Editing an antibody Fv against 3-hydroxyanthranilate 3,4-dioxygenase

The target, 3-hydroxyanthranilate 3,4-dioxygenase from Actinomycetes (possibly one domain of it): MNRRRMLHAFKAAKEVGDYEDAAVLQEAVDPQLYLSRNRLTQPFHLVCAKDTVITQLSGAARITLRDSSVNSFGMTIGDMAYIPAGTPHQIVPTEEGVCLRYMPLDAGLVGAAWYCPGCDVEVQRYEWTHSNDLPAAGFYAEACARFNADQQGRTCGKCGSVHPAIDLAAYGWKEQG

The starting antibody Fv: VH: QVQLQESGPGLVKPSETLSLTCTVSGFSVSRATWHWVRQAPGKGLEWLGVIDSNGRTRYNTPFTSRLTISVDTSKNQFSLKLSSVTAADTAVYYCARADFASLDHWGQGTLVTVSS VL: EIVLTQSPDFQSVTPKEKVTITCRASQSVYSFLHWYQQKPDQSPKLLIKHAKTLVSGIPSRFSGSGSGTDFTLTINSLEAEDAATYYCQQGLIVPYTFGQGTKLEIK

Folding the sequences together gives this model.
């Protein structure tokens, strides 16, 4: 993705897929913007060390939240959602759409968290240092690969159920052993 | 800038509990995953355990009955307790922050000697 | 538990030469293999994360390669300050484990 002072979001979105979160502005700009075109449910709850804002530019989604007084809300074209630092959130598209995420240039730690399908307790989370040196989807793919490999780590501590593995191929993520 | 500093007694008697605290500055202890690693004199690194940002702990197999890792968010600290120590537990103890289970920030380490 | 075996245990090297250290995992760790440098009386320092990614502030003479079970740390032109013990570490599956270490000395 070419990083510029100005871009047309829908033209650029033709080059991105599910949760690619492609950085679209020049490297020194603060805040940074990340672009995705989502059709699949996000395969984890994202946790950001800093505040972030999500804008729905096309399509529709529901955002589900953890550790928040609001546990979900719908996003249609033009809606913006403020996600406070430390709030696990998951994008659940109801119609394929373009999504824009604002984050600080120095975003600090970002993480992925998973919850037991049966009893809804947190099963596992991983954190990494956010960097524009690698595509954001690369970090997401690595987190999911690690989650898949550690079966004890994706076993629910409350009910003992093993969380299903994430289908990396469905997201176009390379599984690199 | 993130900094980690271990503190605690340098000498512990056999059979007692080794207790160490890692003070974190420049970053919230509640927003990351934290590890303890030790190194016996002249030996390699040994991973002890981890506590994630949600308080969930995982311990290395030999330590599951003796090791407790905990967080104190009000003091921005996390701690290690190792019960029933022997001379084999003499080591430099390090606290560290995780980045994808790589350890990107380390404390300076503190030597704990187990001796009567 | 995943056992990491480093080779060699010890190497005495001449400055400006190329040094290669290997780490072999008892089962695939994909790319979740990290390299640390530890100088005497110091904390370990992360050099390479995720097999190949050079950490910010680490000299470009350090590089990492490999995936799966076989990994390599390379120092392309050894400096005197590179005398240290080097550890690999897998971060895929708890318990996380370290290799036994490779000590480099300057001739």
């Amino acid at each position: 993705m070419n990083r510029r002072r100005m871009l047309h979001a829908f033209k650029a979105a033709k080059e991105v897929g599910d949760y690619e979160d492609a950085a679209v502005l020049q490297e020194a700009v603060d805040p940074q913007l990340y672009l995705s075109r989502n059709r699949l449910t996000q395969p984890f709850h994202l946790v950001c060390a800093k505040d972030t804002v999500i804008t729905q530019l096309s399509g529709a989604a529901r955002i589900t939240l953890r550790d928040s007084s609001v546990n979900s809300f719908g996003m249609t074209i033009g809606d913006m959602a403020y996600i406070p630092a430390g709030t696990p959130h998951q994008i659940v598209p109801t119609e394929e759409g373009v999504c824009l995420r604002y984050m600080p240039l120095d975003a600090g730690l970002v993480g992925a968290a998973w919850y037991c399908p049966g009893c809804d307790v947190e099963v596992q989370r991983y954190e990494w240092t956010h960097s524009n040196d690698l595509p954001a989807a690369g970090f997401y793919a690595e987190a999911c690969a690690r989650f898949n490999a550690d079966q004890q780590g994706r076993t629910c501590g409350k009910c003992g159920s093993v969380h299903p593995a994430i289908d990396l191929a469905a997201y176009g993520w390379k599984e690199q052993g | 800038q993130v900094q980690l500093q271990e503190s605690g007694p340098g000498l512990v008697k056999p059979s007692e509990t080794l207790s160490l605290t890692c003070t974190v500055s420049g970053f919230s202890v509640s927003r990351a995953t934290w590890h303890w690693v030790r190194q016996a004199p002249g030996k390699g690194l040994e991973w002890l355990g981890v506590i994630d940002s949600n308080g969930r702990t995982r311990y290395n197999t030999p330590f599951t009955s003796r090791l407790t890792i905990s967080v104190d968010t009000s003091k921005n600290q996390f701690s290690l307790k190792l019960s029933s120590v022997t001379a084999a537990d003499t080591a430099v103890y390090y606290c560290a922050r995780a980045d994808f289970a790589s350890l990107d920030h380390w404390g300076q380490g503190t030597l704990v000697t187990v001796s009567s | 538990e995943i056992v990491l075996t480093q080779s060699p245990d010890f190497q005495s090297v001449t400055p400006k030469e190329k040094v290669t250290i290997t780490c072999r995992a008892s089962q695939s760790v994909y790319s979740f293999l990290h390299w640390y440098q530890q100088k005497p009386d110091q904390s370990p320092k992360l050099l390479i994360k995720h097999a190949k990614t050079l950490v910010s502030g680490i000299p470009s003479r350090f590089s990492g390669s490999g995936s799966g079970t076989d990994f390599t740390l390379t120092i392309n032109s050894l400096e005197a300050e590179d005398a240290a013990t080097y550890y690999c570490q897998q971060g895929l599956i708890v318990p996380y484990t370290f290799g036994q270490g490779t000590k480099l000395e300057i001739k």

The site centres on a target strand and its approach, Glu122 to Thr129, and a helix carrying Glu142, Ala145, Arg146 and Ala149, followed by Asp150. The target's C-terminal tail lies at one edge. The surface is rich in acidic side chains, interspersed with arginines and small nonpolar patches.

Antibody residues are labelled heavy or light, and numbering is sequential along each chain. All structures and binding outcomes here are computed predictions, not measurements.

1. True or false: heavy Thr33Tyr, heavy Arg56Ser and light Leu92Lys together strengthen predicted binding. Heavy Thr33 hydrogen-bonds to target Glu127, heavy Arg56 lies against target Val123 and bonds to its backbone, and light Leu92 rests on target Arg146 and Ala149. Result: False; predicted binding gets much weaker, and no reliable bound arrangement emerges. Disturbing both the strand and helix contacts may be responsible, but no single edit can be blamed.

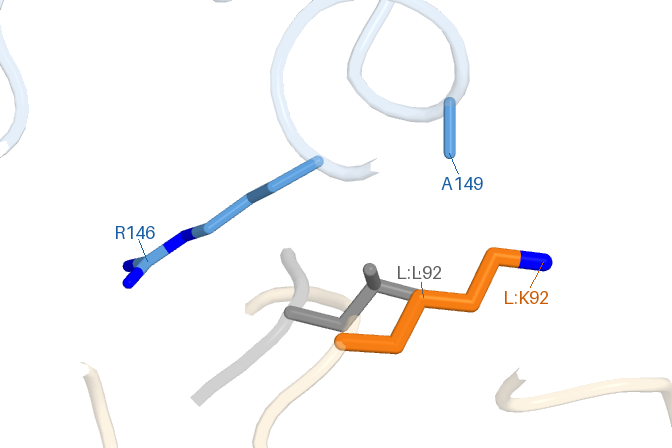
Light Leu92Lys, with the old side chain in gray, the new one in orange, and target Arg146 and Ala149 in blue. Only one of the repeated predictions is pictured each time, with dashes for its possible hydrogen bonds; the text counts only contacts that most of the models share.

2. Does light Leu92Asp alone give the target a stronger partner than the starting design? The leucine lies against target Arg146 and Ala149. Result: No, a far weaker one is predicted, and its position on the target is uncertain. Although aspartate could in principle pair with arginine, this spot seems to need a nonpolar side chain against the helix.

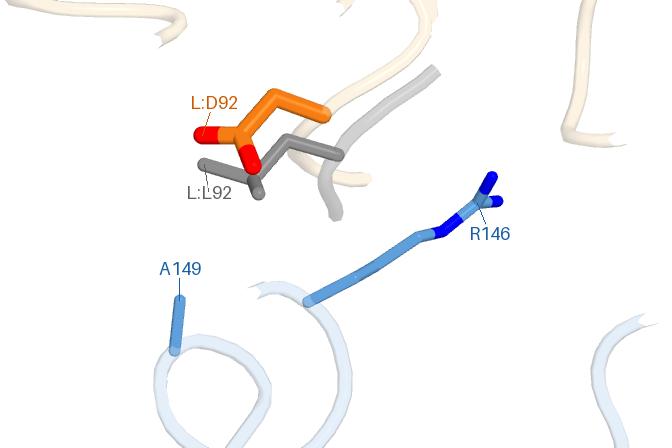
Light Leu92Asp beside target Arg146 and Ala149.

3. Could light Tyr30Gly give the binder a tighter hold? The tyrosine leans on target Gln176 and Gly177, the end of the tail. Result: No, the modelled hold stays similar, and the edit is not kept. Glycine makes no lasting contact, which suggests that the tyrosine's packing contributes little.

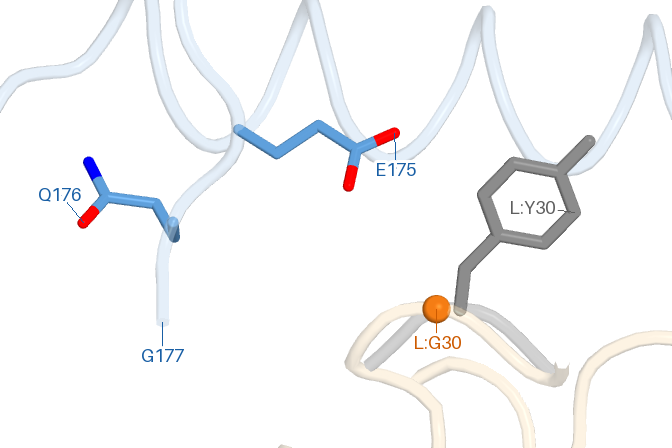
Light Tyr30Gly with target Glu175, Gln176 and Gly177.

4. Is the heavy Asp99Thr mutant an improvement over the starting design? This CDR-H3 aspartate sits against target Trp128 and Thr129, hydrogen-bonding to the latter's backbone and side chain. Result: No, it is a large predicted step backward, with no dependable placement on the target. Threonine's branched, neutral side chain probably cannot reproduce the carboxylate's hydrogen bonding to the strand.

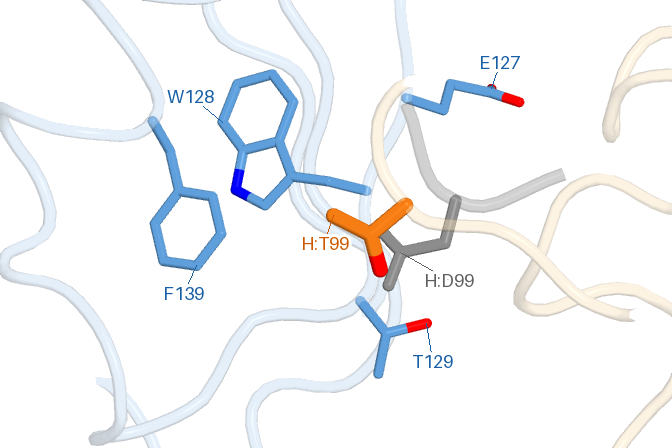
Heavy Asp99Thr among target Glu127, Trp128, Thr129 and Phe139.

5. Good or bad for binding: heavy Asn54Asp? The asparagine touches target Glu122 and hydrogen-bonds to it. Result: Very bad, in the prediction, and the new contacts cannot be established. The edit keeps the shape but exchanges a hydrogen-bond donor for a negative charge, which likely repels the target glutamate.

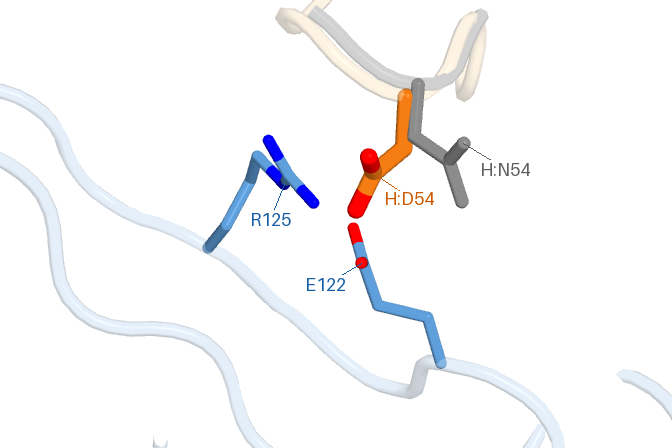
Heavy Asn54Asp, laid onto the earlier design's pose, near target Glu122 and Arg125.

6. True or false: combining heavy Ser53Val, heavy Asn54Tyr and light Tyr30Val strengthens predicted binding. Heavy Ser53 hydrogen-bonds to target Arg125 and Glu127, heavy Asn54 bonds to target Glu122, and light Tyr30 meets the target's tail. Result: False; computed binding gets far weaker, leaving the complex poorly defined. Since light position 30 tolerates glycine, the loss of small polar CDR-H2 residues is the likelier cause, though this mutant does not separate the edits.

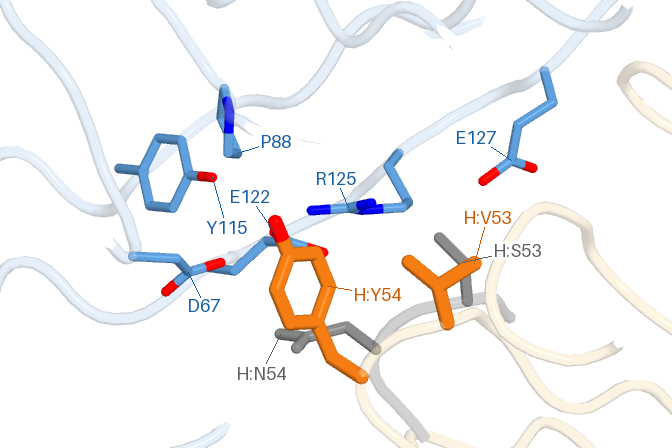
Heavy Asn54Tyr and Ser53Val, overlaid on the earlier design's pose, with target residues including Glu122, Arg125 and Glu127.

7. Does heavy Ala98Ser give the target a stronger partner than the starting design? This CDR-H3 alanine only grazes target Leu109. Result: Yes, a stronger partner is predicted, and it becomes the best design so far. The serine has no persistent target contact, and heavy Phe100 stops touching target Phe139, so the contacts do not explain the gain. An effect of the hydroxyl on loop shape is one possibility.

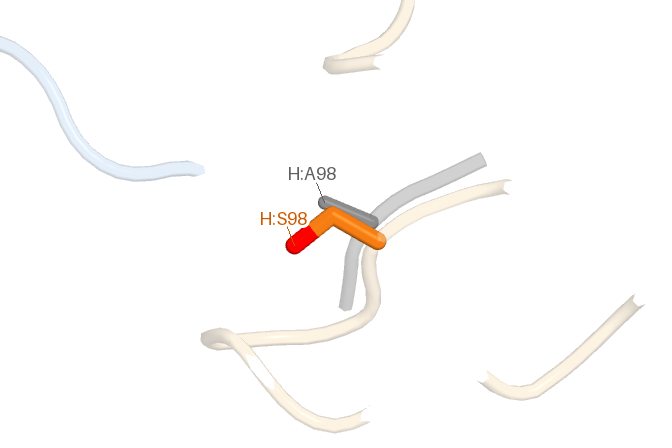
Heavy Ala98Ser, with no target residue close enough to be drawn.

8. Could heavy Phe27Val tighten the hold of the best design so far? The CDR-H1 phenylalanine rests on target Leu109. Result: No, the predicted hold stays similar, and phenylalanine is retained. Valine makes no stable contact, while heavy Arg56 gains packing against target Val123 and heavy Phe100 against target Phe139. Either the ring's contact matters little or these gains offset its loss.

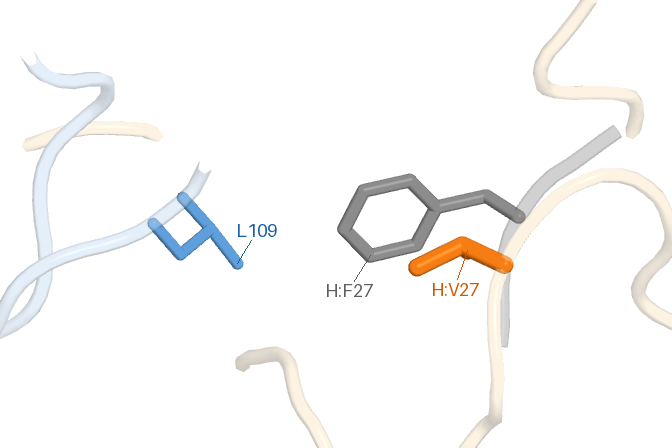
Heavy Phe27Val and target Leu109.

9. Is the light Ile93Lys mutant an improvement over the best design so far? The isoleucine sits against target Ala149 and Asp150 at the end of the helix. Result: No, it is a large step backward in the prediction, and no trustworthy complex emerges. The nearby target aspartate does not guarantee a useful salt bridge. This version of the interface may depend on the isoleucine's packing, although the contacts leave the size of the loss unexplained.

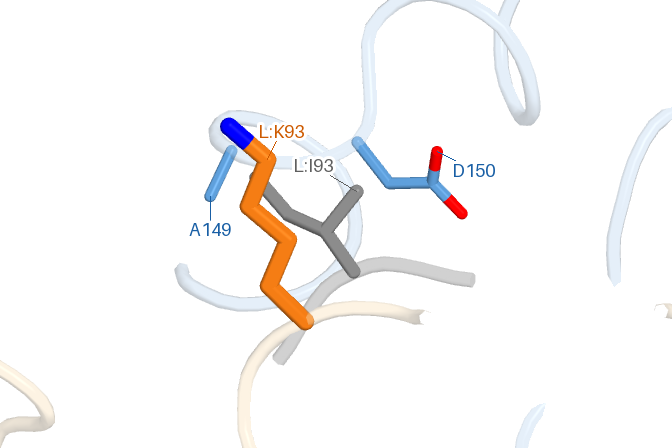
Light Ile93Lys beside target Ala149 and Asp150.

10. Good or bad for binding: light Ser31Asn? The serine only brushes target Gln176. Result: Bad; predicted binding weakens. Yet asparagine hydrogen-bonds to target Glu142 and the target Gln176 backbone and lies against the tail's end, while heavy Arg56 gains packing with target Val123. The contacts do not account for the decline; perhaps the new bonds fail to repay the cost of stripping water from polar groups.

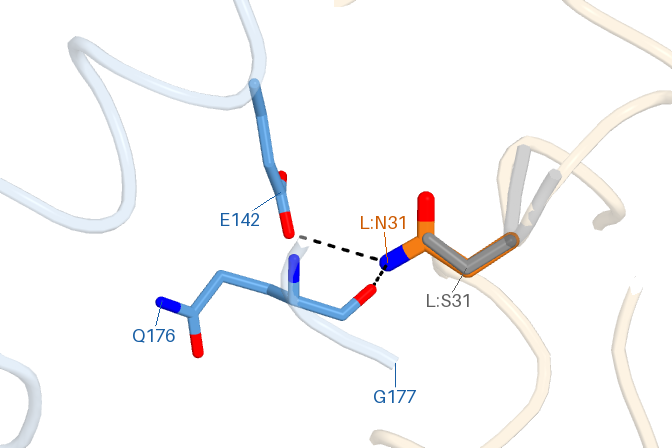
Light Ser31Asn with target Glu142, Gln176 and Gly177.

11. True or false: heavy Arg58Asn, heavy Arg97Leu and light Phe32Asp together strengthen predicted binding. Heavy Arg58 forms a salt bridge with target Asp150, heavy Arg97 scarcely reaches target Thr129, and light Phe32 covers target Glu142, Ala145 and Arg146. Result: False; modelled binding gets much weaker, with no settled binding geometry. Removing the salt bridge and replacing a ring with an acid beside target Glu142 are both plausible causes, but the edits' effects cannot be separated.

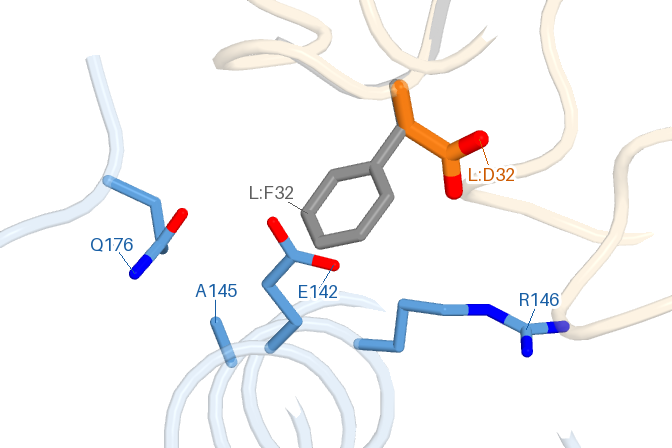
Light Phe32Asp, laid onto the earlier design's pose, with target Glu142, Ala145, Arg146 and Gln176.

12. Do heavy Asn54Asp, light Tyr30Leu and light Gly91Arg give the target a stronger partner than the best design so far? Heavy Asn54 hydrogen-bonds to target Glu122, light Tyr30 touches target Gln176, and the light Gly91 backbone bonds to target Arg146. Result: No, a far weaker one is predicted, and its contacts are uncertain. Heavy Asn54Asp, damaging alone in mutant 5, may be enough to explain this. A bulky positive residue near target Arg146 could add to the harm.

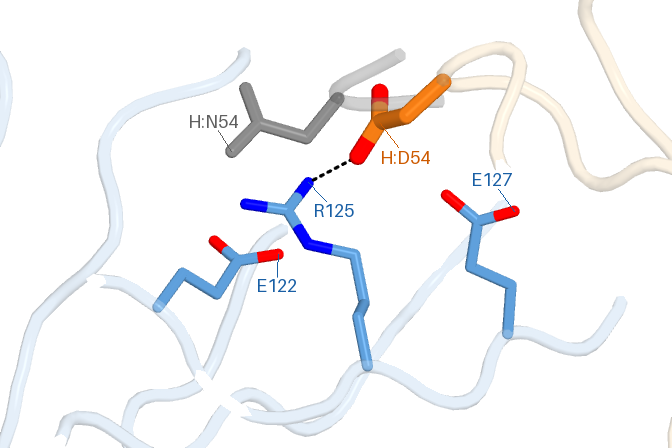
Heavy Asn54Asp near target Glu122, Arg125 and Glu127.

13. Could light Tyr30Trp give the binder a tighter hold? The tyrosine now rests only on target Gln176. Result: Yes, a tighter hold is predicted, and the edit joins heavy Ala98Ser in the best design so far. Tryptophan lies against target Ala145, Leu168, Lys174 and Glu175, so its larger ring probably helps by covering a partly nonpolar patch between helix and tail. Elsewhere, heavy Arg56 gains a salt bridge to target Glu122, heavy Phe100 regains target Phe139, and light Ser28 bonds to target Glu175. Heavy Phe27 and Thr33 lose their contacts, and heavy Asp52 no longer sits near the like charge of target Glu122.

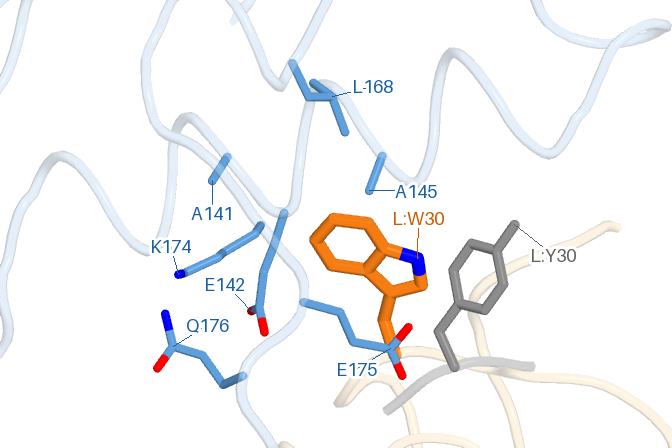
Light Tyr30Trp among target residues including Ala145, Leu168, Lys174 and Glu175.

14. Is the mutant with heavy Arg31Glu, Asp52Tyr and Phe100Gly an improvement over the best design so far? Heavy Arg31 grazes target Leu109, and heavy Asp52 grazes target Gln124. Heavy Phe100 nestles against target Trp128, Phe139, Glu142 and Ala143, and bonds backbone to backbone with target Glu127. Result: Yes, a predicted improvement, and all three edits are kept. Heavy Glu31 remains peripheral, while heavy Tyr52 lies against target Arg125 and Glu127. Heavy Gly100 keeps the backbone bond and adds another to target Arg146. Heavy Thr33 and the heavy Ser53 backbone gain bonds to target Glu127, though losses include the heavy Arg56 salt bridge and the heavy Asp99 bond to the target Thr129 side chain. A closer fit along the strand may outweigh the lost contacts, but no edit can be credited individually.

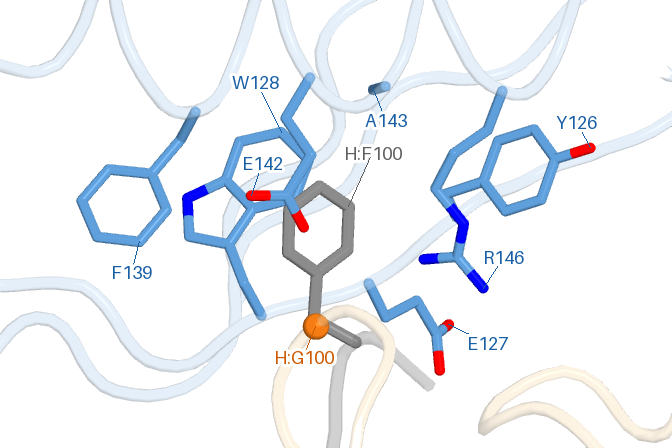
Heavy Phe100Gly with target residues including Glu127, Trp128, Phe139 and Arg146.

15. Good or bad for binding: light Ile93Lys, made on the present best design? The isoleucine still touches target Ala149 and Asp150. Result: Neither good nor bad, as predicted, and isoleucine stays. Lysine rests only on target Asp150, without a salt bridge, and light Val94 loses its backbone bond to that residue. The contrast with mutant 9 suggests that the intervening edits make the interface less dependent on this position.

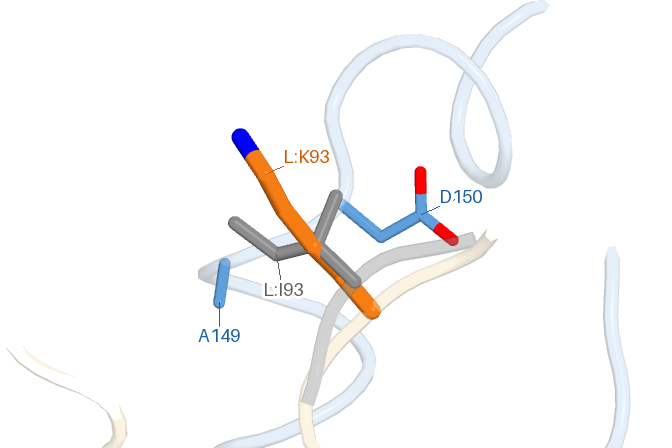
Light Ile93Lys with target Ala149 and Asp150.

16. True or false: heavy Arg56Lys strengthens predicted binding. The arginine hydrogen-bonds to the backbone of target Glu122 and Val123 and lies along target Val123 and Gln124. Result: False; computed binding is essentially unchanged, and arginine stays. Lysine preserves those contacts and also leans on target Glu122, so either long, positive donor seems to serve. Heavy Tyr52 gains a bond to the target Arg125 backbone, while light His50 loses its bond to target Glu142.

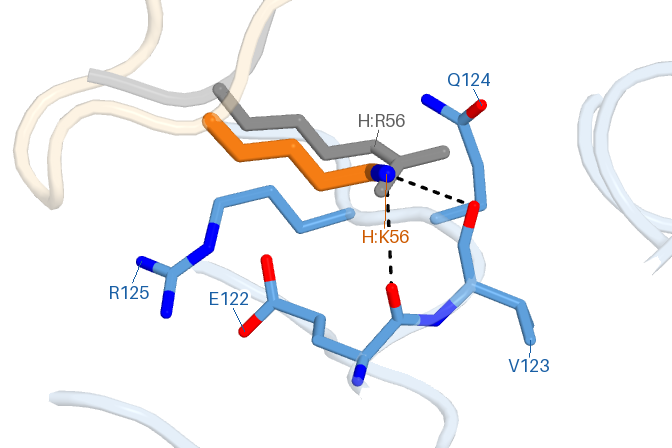
Heavy Arg56Lys along target Glu122, Val123, Gln124 and Arg125.

17. Does light Phe32Trp give the target a stronger partner than the best design so far? The phenylalanine covers target Glu142 and Arg146. Result: No, a weaker one is predicted. Tryptophan touches the same residues, and light Trp30 gains contact with target Ala149 and Gly177. However, heavy Gly100 loses its backbone bond to target Glu127, and light His50 its bond to target Glu142. The larger ring may nudge these partners out of alignment.

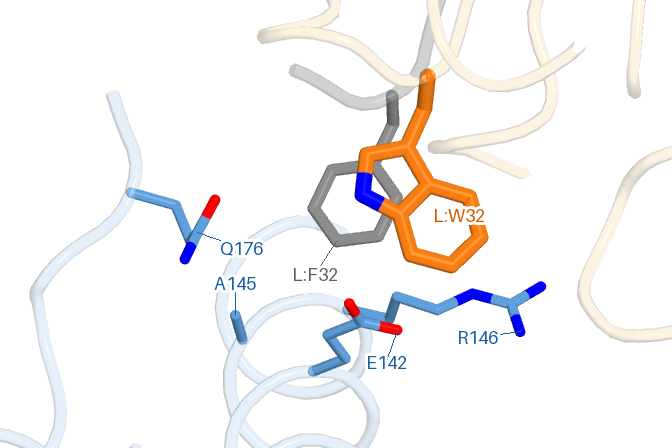
Light Phe32Trp with target Glu142, Ala145, Arg146 and Gln176.

The best design overall is mutant 14, predicted to bind far better than the start, with a confidently modelled interface. It carries heavy Arg31Glu, Asp52Tyr, Ala98Ser and Phe100Gly, together with light Tyr30Trp.

Its sequence: VH: QVQLQESGPGLVKPSETLSLTCTVSGFSVSEATWHWVRQAPGKGLEWLGVIYSNGRTRYNTPFTSRLTISVDTSKNQFSLKLSSVTAADTAVYYCARSDGASLDHWGQGTLVTVSS VL: EIVLTQSPDFQSVTPKEKVTITCRASQSVWSFLHWYQQKPDQSPKLLIKHAKTLVSGIPSRFSGSGSGTDFTLTINSLEAEDAATYYCQQGLIVPYTFGQGTKLEIK

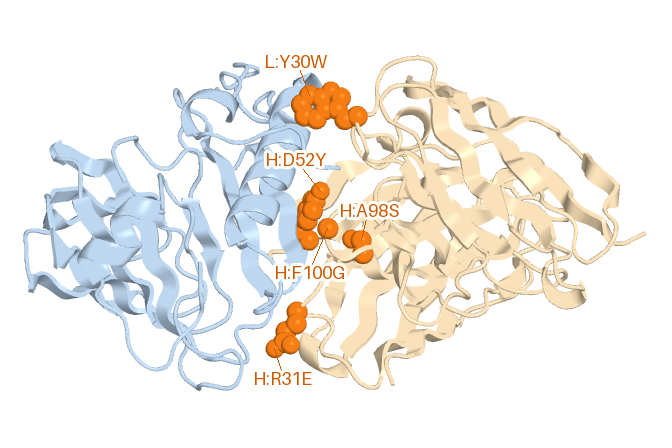
The whole final complex, with the target in pale blue, the binder in pale orange and the side chains that differ from the start as orange spheres.

Along the target strand, the predictions favor well-placed hydrogen bonds from the heavy chain. Small hydroxyl residues at heavy 33 and 53 meet target Glu127, a neutral amide at heavy 54 meets target Glu122, and arginine or lysine at heavy 56 reaches the nearby target backbone. Heavy Asp99 and the backbone of heavy 100 bond to the strand farther along. Heavy Tyr52, Gly100 and Glu31 are favored as a set, and heavy Ser98 appears to help indirectly.

On the target helix, the predictions favor nonpolar packing from the light chain: tryptophan at light 30, phenylalanine at light 32 and leucine at light 92, with isoleucine the safer choice at light 93. Around them, light His50 bonds to target Glu142, light Tyr96 bonds to target Arg146, and heavy Arg58 pairs with target Asp150, though none of these three is tested alone.

The predictions argue against aspartate at heavy 54 or light 92, threonine at heavy 99, asparagine at light 31 and tryptophan at light 32. They reward a larger ring where it reaches new target surface, as at light 30, provided the main hydrogen bonds to the target strand's backbone survive.